Swapping side chains in a minibinder against ribosomal protein bL21

The surface this binder covers on large ribosomal subunit protein bL21 is a set of β-strands and adjoining loops, where hydrophobic side chains lie among charged ones and exposed backbone groups. The binder is a helical protein of 78 residues. All structures and outcomes here are computed, and no affinity has been measured.

Target sequence: MHAIFETGGKQYAAEKGAVLAVEKLPADKGAQVTFDRVLFIRDGDTFHVGRPLLAGASVHGEVLEQFRADKVVAYKKKRRTGYERNRGHRQHLTRVRVTEIRAA

Starting binder: DVRGMSKEELYEKFLERLEEYLEEEGLEVELSEEFKRELFRIFLAMLEQLGEENFDEAFEYFIRIVRVMIEEAAEEQQ

Backbone model:
């Protein structure tokens, strides 16, 4: 089961067990966090599309660490387009492990 | 307006627009036929579930959802 969710004005792809670096969350290491702004869920051959959000859907995670990005390295091969990568030097980020995805 | 288009006509238009998007973003990625079909199934589900009839508006919404999937696929080819 895969989900696309939004937090801190950015979108992330999640599946159970994935480790993501998201915009800073006010949570300590080991805390449970819930992302309730889910745009899209794929469950096998079934797609759930938000309008723009899926009511009742959520992505759950555990905070692994709070950290700062080492340097501004926005993209590997793509041009500086589509993202706000030119404004931050060392962004504050939260590393989260996805523990569960709930389809409404 | 996607009303009145066959699925095959819509797929052709979808692929053409998808290629334009990839060029605009400078993404050097070869999408498998299986992945392109998956993306199209997502696009069709969006049209159906949202009731959107304007192709350009539907594609814009679609790409907001799937661009992270496309970018991850491009990175895996690096």
């Amino acid at each position: 089961m895969h989900a696309i969710f939004e937090t801190g004005g950015k979108q992330y792809a999640a599946e159970k067990g994935a480790v993501l670096a998201v915009e800073k969350l006010p949570a300590d290491k080991g805390a449970q966090v819930t992302f309730d702004r889910v745009l899209f869920i794929r469950d096998g051959d079934t797609f759930h599309v938000g309008r723009p959000l899926l009511a009742g859907a959520s992505v759950h995670g555990e905070v692994l660490e709070q950290f700062r990005a080492d340097k501004v390295v926005a993209y590997k091969k793509k041009r500086r387009t589509g993202y706000e990568r030119n404004r931050g030097h060392r962004q504050h980020l939260t590393r989260v492990r996805v523990t569960e995805i709930r389809a409404a | 307006d996607v009303r009145g288009m066959s699925k095959e006509e819509l797929y052709e238009k979808f692929l053409e627009r998808l290629e334009e998007y990839l060029e605009e973003e400078g993404l050097e990625v070869e999408l498998s036929e299986e992945f392109k079909r998956e993306l199209f199934r997502i696009f069709l589900a969006m049209l159906e579930q949202l009731g959107e009839e304007n192709f350009d508006e539907a594609f814009e919404y679609f790409i907001r959802i799937v661009r992270v999937m496309i970018e991850e696929a491009a990175e895996e080819q690096q």

In the starting model, the binder's second helix lies across target Phe40, Arg42, Phe47 and Val49, and the following loop reaches target Arg51. Its third helix meets target Ile4, Ala13, Phe40 and Gly50. Each mutant is made from, and compared with, the current lead, which at first is the starting binder.

1. Is the L50H+G51R mutant an improvement over the current lead for binding the target? Prediction: yes, an improvement. Binder Leu50, in the loop after the second helix, rests against target Val49 and Arg51. His50 keeps that packing and adds hydrogen bonds to the backbone of target Val49, Gly50 and Arg51, while the binder's new Arg51 makes no lasting contact. The pose shifts, bringing binder Arg64 against target Pro52 and near Arg37, and binder Tyr61 loses its bond to target Gly50. A polar ring plausibly suits this exposed backbone, though the swaps are not tested separately. Both are carried forward.

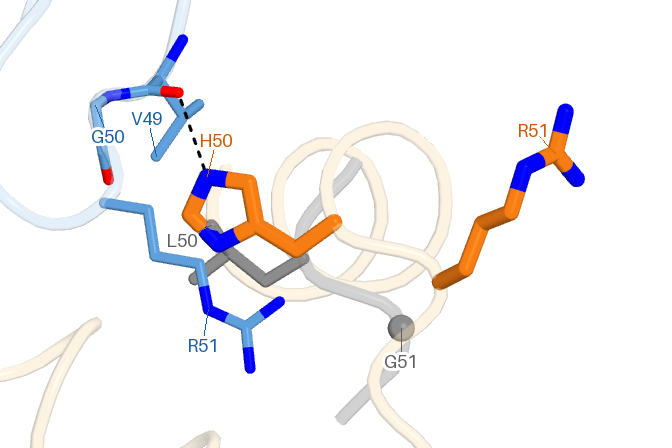
L50H+G51R beside target Val49, Gly50 and Arg51, with old side chains in gray, new ones in orange and target residues in blue. Here and below, any dashes link polar atoms that lie close in one sampled model; a bond that most other predictions lack is treated as absent in the text.

2. How would you describe the impact of A45L+R64E on binding? Prediction: most likely strongly negative. In the lead, Ala45 of the second helix sits against target Phe47, and Arg64 of the third forms a salt bridge with target Glu6 and touches Pro52. The mutant cannot be placed reliably on the target, so its contacts are unknown. Leucine may crowd Phe47, and glutamate may repel Glu6, even though it removes a like charge near target Arg37.

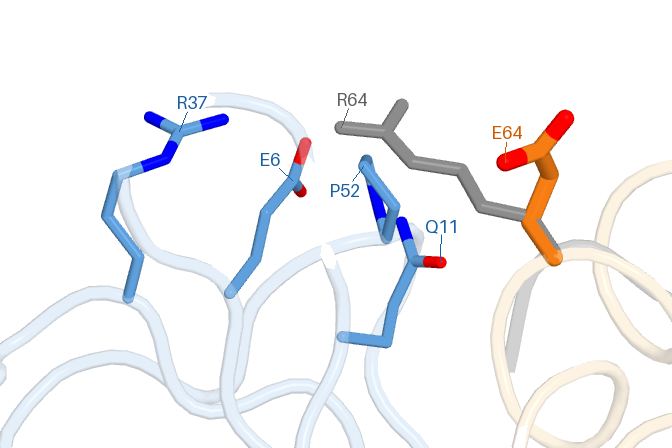
R64E, laid onto the earlier design's pose, with target Glu6, Gln11, Arg37 and Pro52.

3. Is binding preserved in the L22I+M46T mutant? Prediction: preserved and improved. Binder position 22, in the first helix, stays off the target with either side chain. In the second helix, Met46 lies against target Val49, whereas the shorter Thr46 only grazes it. Binder Gln49 gains packing with Val49, and binder Val68 with target Tyr12. The smaller residue may let its neighbours settle closer, but Ile22 could also contribute from within the fold. Both swaps join the lead.

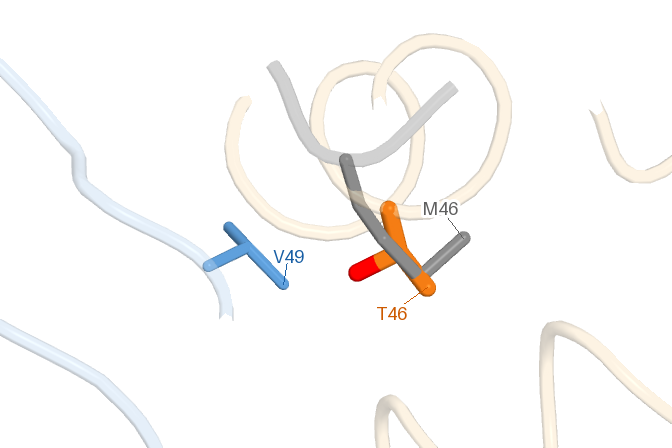
M46T next to target Val49.

4. What does F62T do to complex formation? Prediction: complex formation is favoured. Neither Phe62 nor Thr62, in the binder's third helix, holds a contact with the target. Nearby, binder Ile65 gains target Ile4, while binder Arg67 loses its packing against target Gln11. The effect appears indirect, perhaps because removing a bulky ring changes how the helix sits. Thr62 is kept.

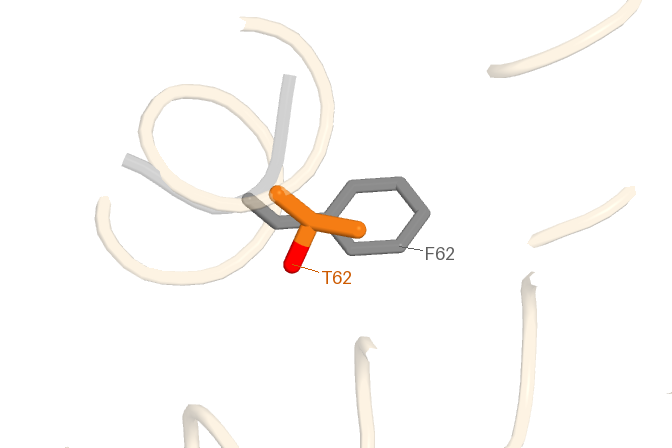
F62T, with no target residue close enough to be drawn.

5. Is Q49N+I65T a gain, a loss or neutral for binding? Prediction: a large loss. Binder Gln49, in the second helix, hydrogen-bonds to the backbone of target Phe47 and Val49 and leans on Val49. The shorter Asn49 retains only the bond to Val49. Binder Ile65 spans target Ile4 and Phe40, but Thr65 reaches only Phe40. Binder Tyr61 also loses its hold on target Leu39, Val49 and Gly50. A smaller, polar residue probably covers the hydrophobic patch poorly, though either swap could be responsible.

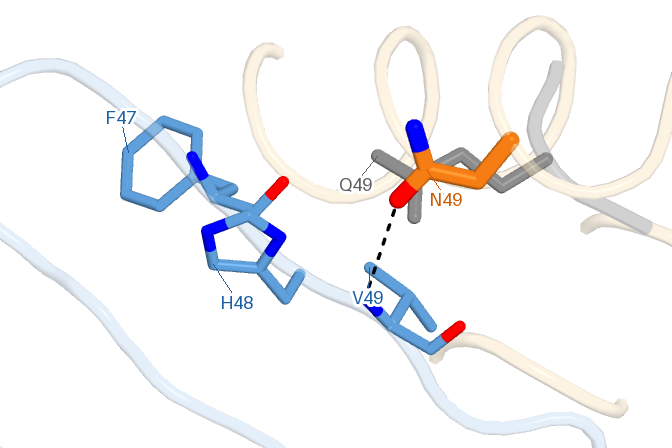
Q49N with target Phe47, His48 and Val49.

6. Does E28Q+E72V hurt binding? Prediction: yes, badly. Binder loop position 28 has no persistent contact as glutamate or glutamine. Glu72, in the third helix, just brushes target Ala13, and Val72 does not. Binder Val68 picks up Ala13, while binder Ile65 loses target Ile4. These small changes do not explain so large a drop. Removing negative charge, or placing a β-branched residue in the helix, may matter.

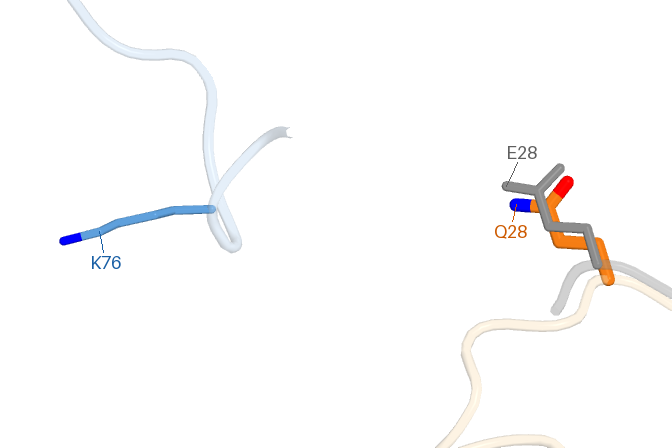
E28Q near target Lys76.

7. Does G26T+Q49S improve on the current lead? Prediction: no, it is on par. Binder loop position 26 remains clear of the target. Ser49 gives up glutamine's bond to target Phe47, but still bonds to and touches Val49, and its backbone bonds to target Arg51. Binder Thr46 loses contact with target Val49, as do binder His50 and Tyr61 their packing with target Gly50. Glutamine's reach therefore seems dispensable here. The lead is unchanged.

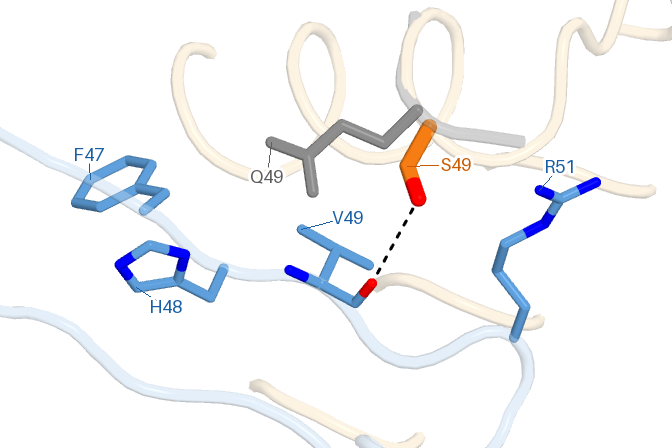
Q49S with target Phe47, His48, Val49 and Arg51.

8. What impact does T46I+E72F have on binding? Prediction: strongly negative, most likely. Binder Ile46 touches target Val49, as Thr46 does in the current lead, so its extra hydrophobic bulk finds no new partner. Binder Phe72 loses glutamate's faint contact with target Ala13. Binder Tyr61 also loses its bond to target Leu39 and its packing with Gly50. The contacts leave the cause unclear, although this mutant shares the replacement of Glu72 with mutant 6.

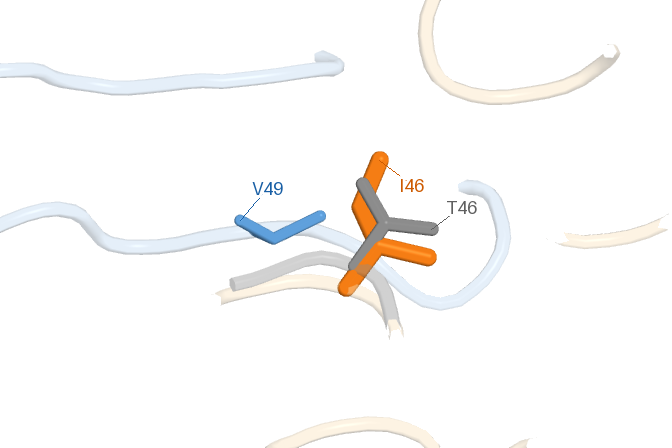
T46I next to target Val49.

9. Does the E25L+I65M mutant preserve binding? Prediction: no, it is greatly reduced. Binder position 25, in the first helix, is off the interface before and after. Met65 keeps target Phe40 and reaches Leu39 and Val49, but abandons Ile4. Binder Thr46 and His50 lose packing with target Val49 and Gly50 respectively, and binder Tyr61 loses its bond to Leu39. Methionine is hydrophobic too, so if this swap drives the drop, isoleucine's compact, branched shape is probably what fits.

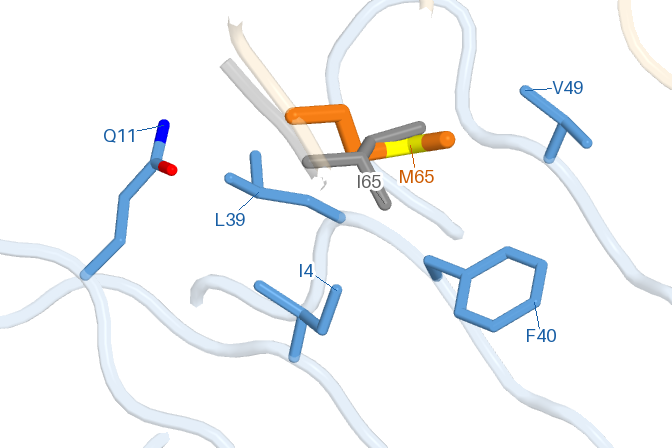
I65M among target Ile4, Gln11, Leu39, Phe40 and Val49.

10. How does E28P affect complex formation? Prediction: complex formation is disfavoured. Binder Glu28 has no regular partner on the target, whereas Pro28 meets target Tyr75. Elsewhere, binder Tyr61 loses its bond to the target's Leu39 backbone. The new contact evidently does not compensate for the cost, which could be a stiffer loop or the lost negative charge. The latter would also fit mutant 6.

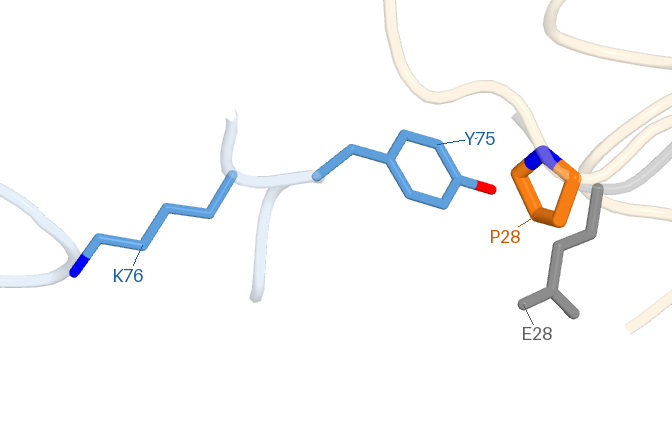
E28P near target Tyr75 and Lys76.

11. Would you label I65T+V68I a gain, a loss or neutral? Prediction: a large loss. Binder Thr65 again keeps target Phe40 and lets go of Ile4. A turn along the helix, Ile68 takes up Ile4 and keeps target Gln11, but loses valine's contact with Tyr12. Other contacts rearrange: binder His50 gains a bond to target Val49, while binder Tyr61 loses its bond to target Leu39. Covering Ile4 from another position does not rescue this mutant. Together, mutants 5, 9 and 11 suggest that Ile65 matters, though none isolates it.

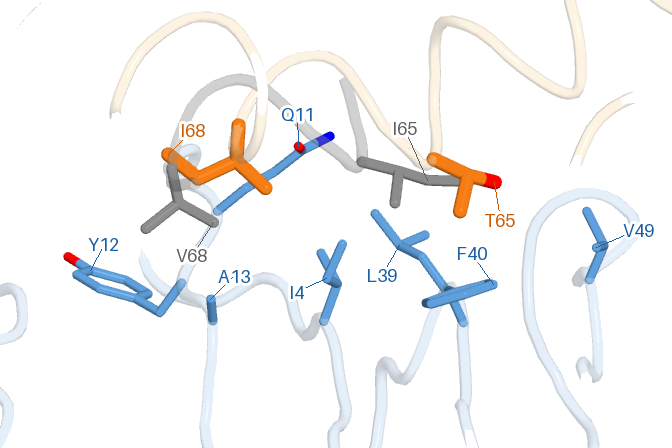
I65T+V68I with target Ile4, Gln11, Tyr12, Ala13 and Phe40.

12. Does H50L+T62F hurt binding? Prediction: yes, it hurts. Both swaps restore starting residues. Binder Leu50 rests against target Val49 and Arg51 but lacks His50's hydrogen bonds to the backbone of target Gly50 and Arg51. Phe62 stays off the target, while binder Ile65 loses target Ile4 and binder Arg67 loses a bond to target Gln11. This agrees with mutants 1 and 4, but since Phe62 alone could explain a drop, histidine's share remains uncertain.

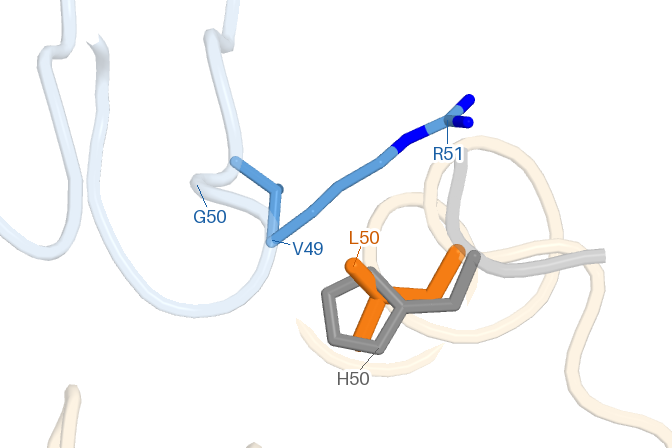
H50L with target Val49, Gly50 and Arg51.

13. Is I42Y+Q78Y an improvement over the current lead? Prediction: no, it is a long step backward. Binder Ile42, in the second helix, nestles against target Phe40 and Phe47. Tyr42 meets the same rings, and the binder's terminal position 78 stays free. Binder Arg41 gains a salt bridge with target Asp45, but binder Thr46, His50 and Tyr61 lose packing around target Val49 and Gly50. The larger ring may prop the helix away from the surface.

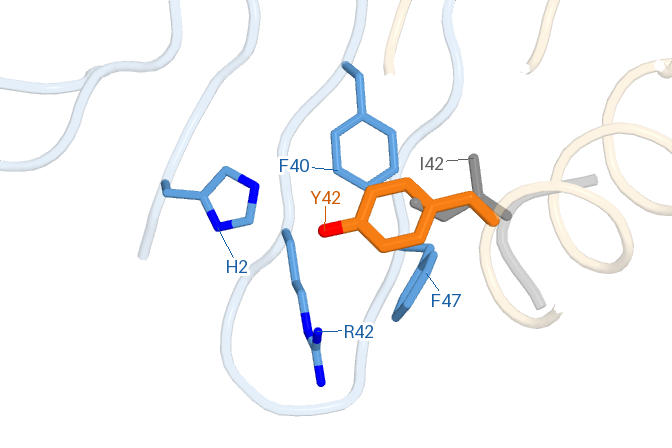
I42Y with target His2, Phe40, Arg42 and Phe47.

14. How would you describe the effect of Q49K+Y61A on binding? Prediction: negligible, most likely. Binder Lys49 gives up glutamine's side-chain hydrogen bonds, but lies along target Val49 and Arg51 and bonds to Arg51 through its backbone. Binder Tyr61, in the third helix, bonds to the backbone of target Leu39, Gly50 and Pro52, all of which Ala61 forfeits. Binder Ala45, Arg64 and Val68 gain packing, while Thr46, His50 and Ile65 lose some. Compensation is possible, but neither Tyr61's bonds nor the contact between Ile65 and target Ile4 looks essential, so their loss need not explain earlier drops. The lead stays.

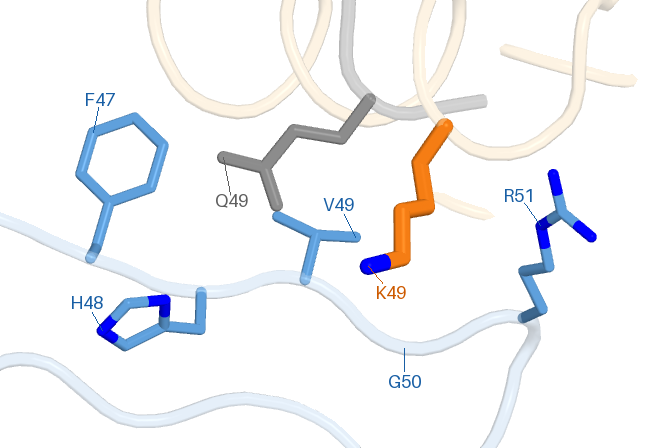
Q49K with target Phe47, His48, Val49, Gly50 and Arg51.

15. Is binding preserved in R41Y+A45G? Prediction: no, it is sharply reduced. In the lead, binder Arg41 and Ala45 both touch target Phe47, with Arg41 near the like charge of target Arg42. The mutant yields no dependable model of the complex. Tyrosine would relieve that repulsion but may fit poorly, while glycine removes a methyl group and tends to weaken helices. Alongside mutant 2, this hints that alanine is the size position 45 needs, though both tests involve another swap.

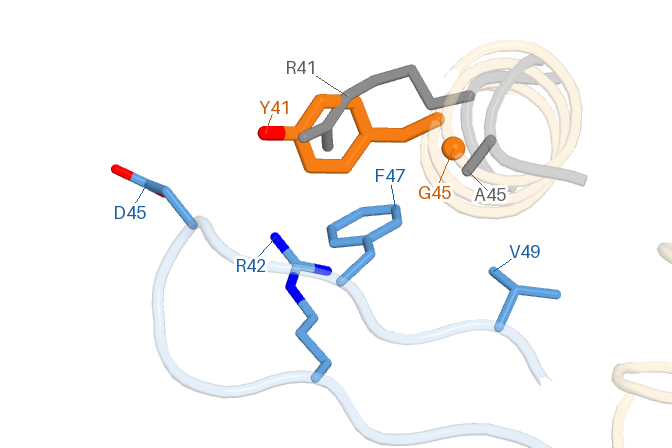
R41Y+A45G with target Arg42, Asp45, Phe47 and Val49.

16. What does E53L+Y61L do to complex formation? Prediction: complex formation is favoured. Binder Leu61 trades tyrosine's backbone hydrogen bonds for packing against target Arg51 and Pro52. In the binder's loop, Glu53 has no lasting contact and Leu53 only skims Arg51, but neighbouring Glu52 now lies against that arginine and forms a salt bridge with it. Binder His50 moves its bond from target Gly50 to Val49, and binder Arg67 loses its bond to target Gln11. Arginine offers both a nonpolar stem and a charged tip, and engaging both may explain the gain. The swaps are kept together.

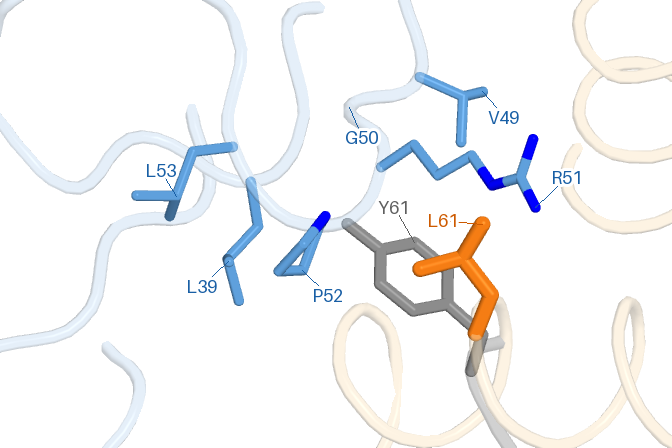
Y61L with target Leu39, Val49, Gly50, Arg51, Pro52 and Leu53.

The best design overall is mutant 16, which carries L22I+M46T+L50H+G51R+E53L+Y61L+F62T. Its interface is modelled with confidence, and it is predicted to bind far better than the starting binder.

Final binder: DVRGMSKEELYEKFLERLEEYIEEEGLEVELSEEFKRELFRIFLATLEQHRELNFDEAFELTIRIVRVMIEEAAEEQQ

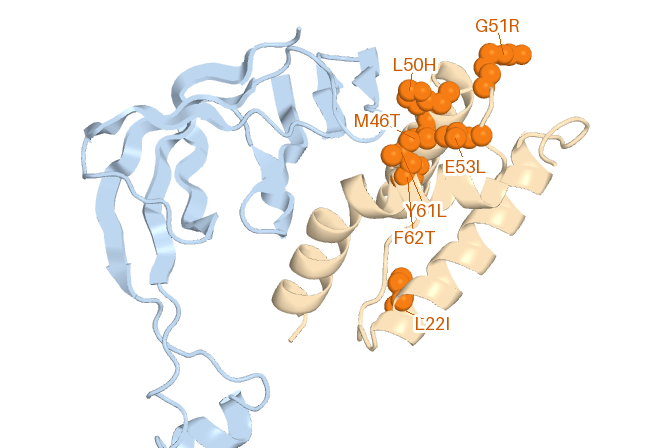
The whole final complex, with the target in pale blue, the binder in pale orange and side chains that differ from the start as orange spheres.

For this target, the predictions favour closely fitting aliphatic side chains over the hydrophobic strands: binder Ile42 against target Phe40 and Phe47, Ala45 against Phe47, Ile65 across Ile4, Leu39 and Phe40, and Val68 against Ile4 and Gln11. Around target Val49 to Pro52, they favour a small Thr46, a hydrogen-bonding His50 and a nonpolar Leu61, while binder position 49 accepts glutamine, serine or lysine in the combinations tried. The preferred model also pairs binder Glu38, Glu52 and Arg64 with target Arg42, Arg51 and Glu6, respectively. Off the interface, threonine is favoured over phenylalanine at binder position 62.

The predictions argue against resizing binder Ala45 or Ile65, putting a bulky ring at 42, reversing the charge at 64, and replacing Glu28 or Glu72. Most of these warnings come from paired swaps, so they remain inferences about individual positions.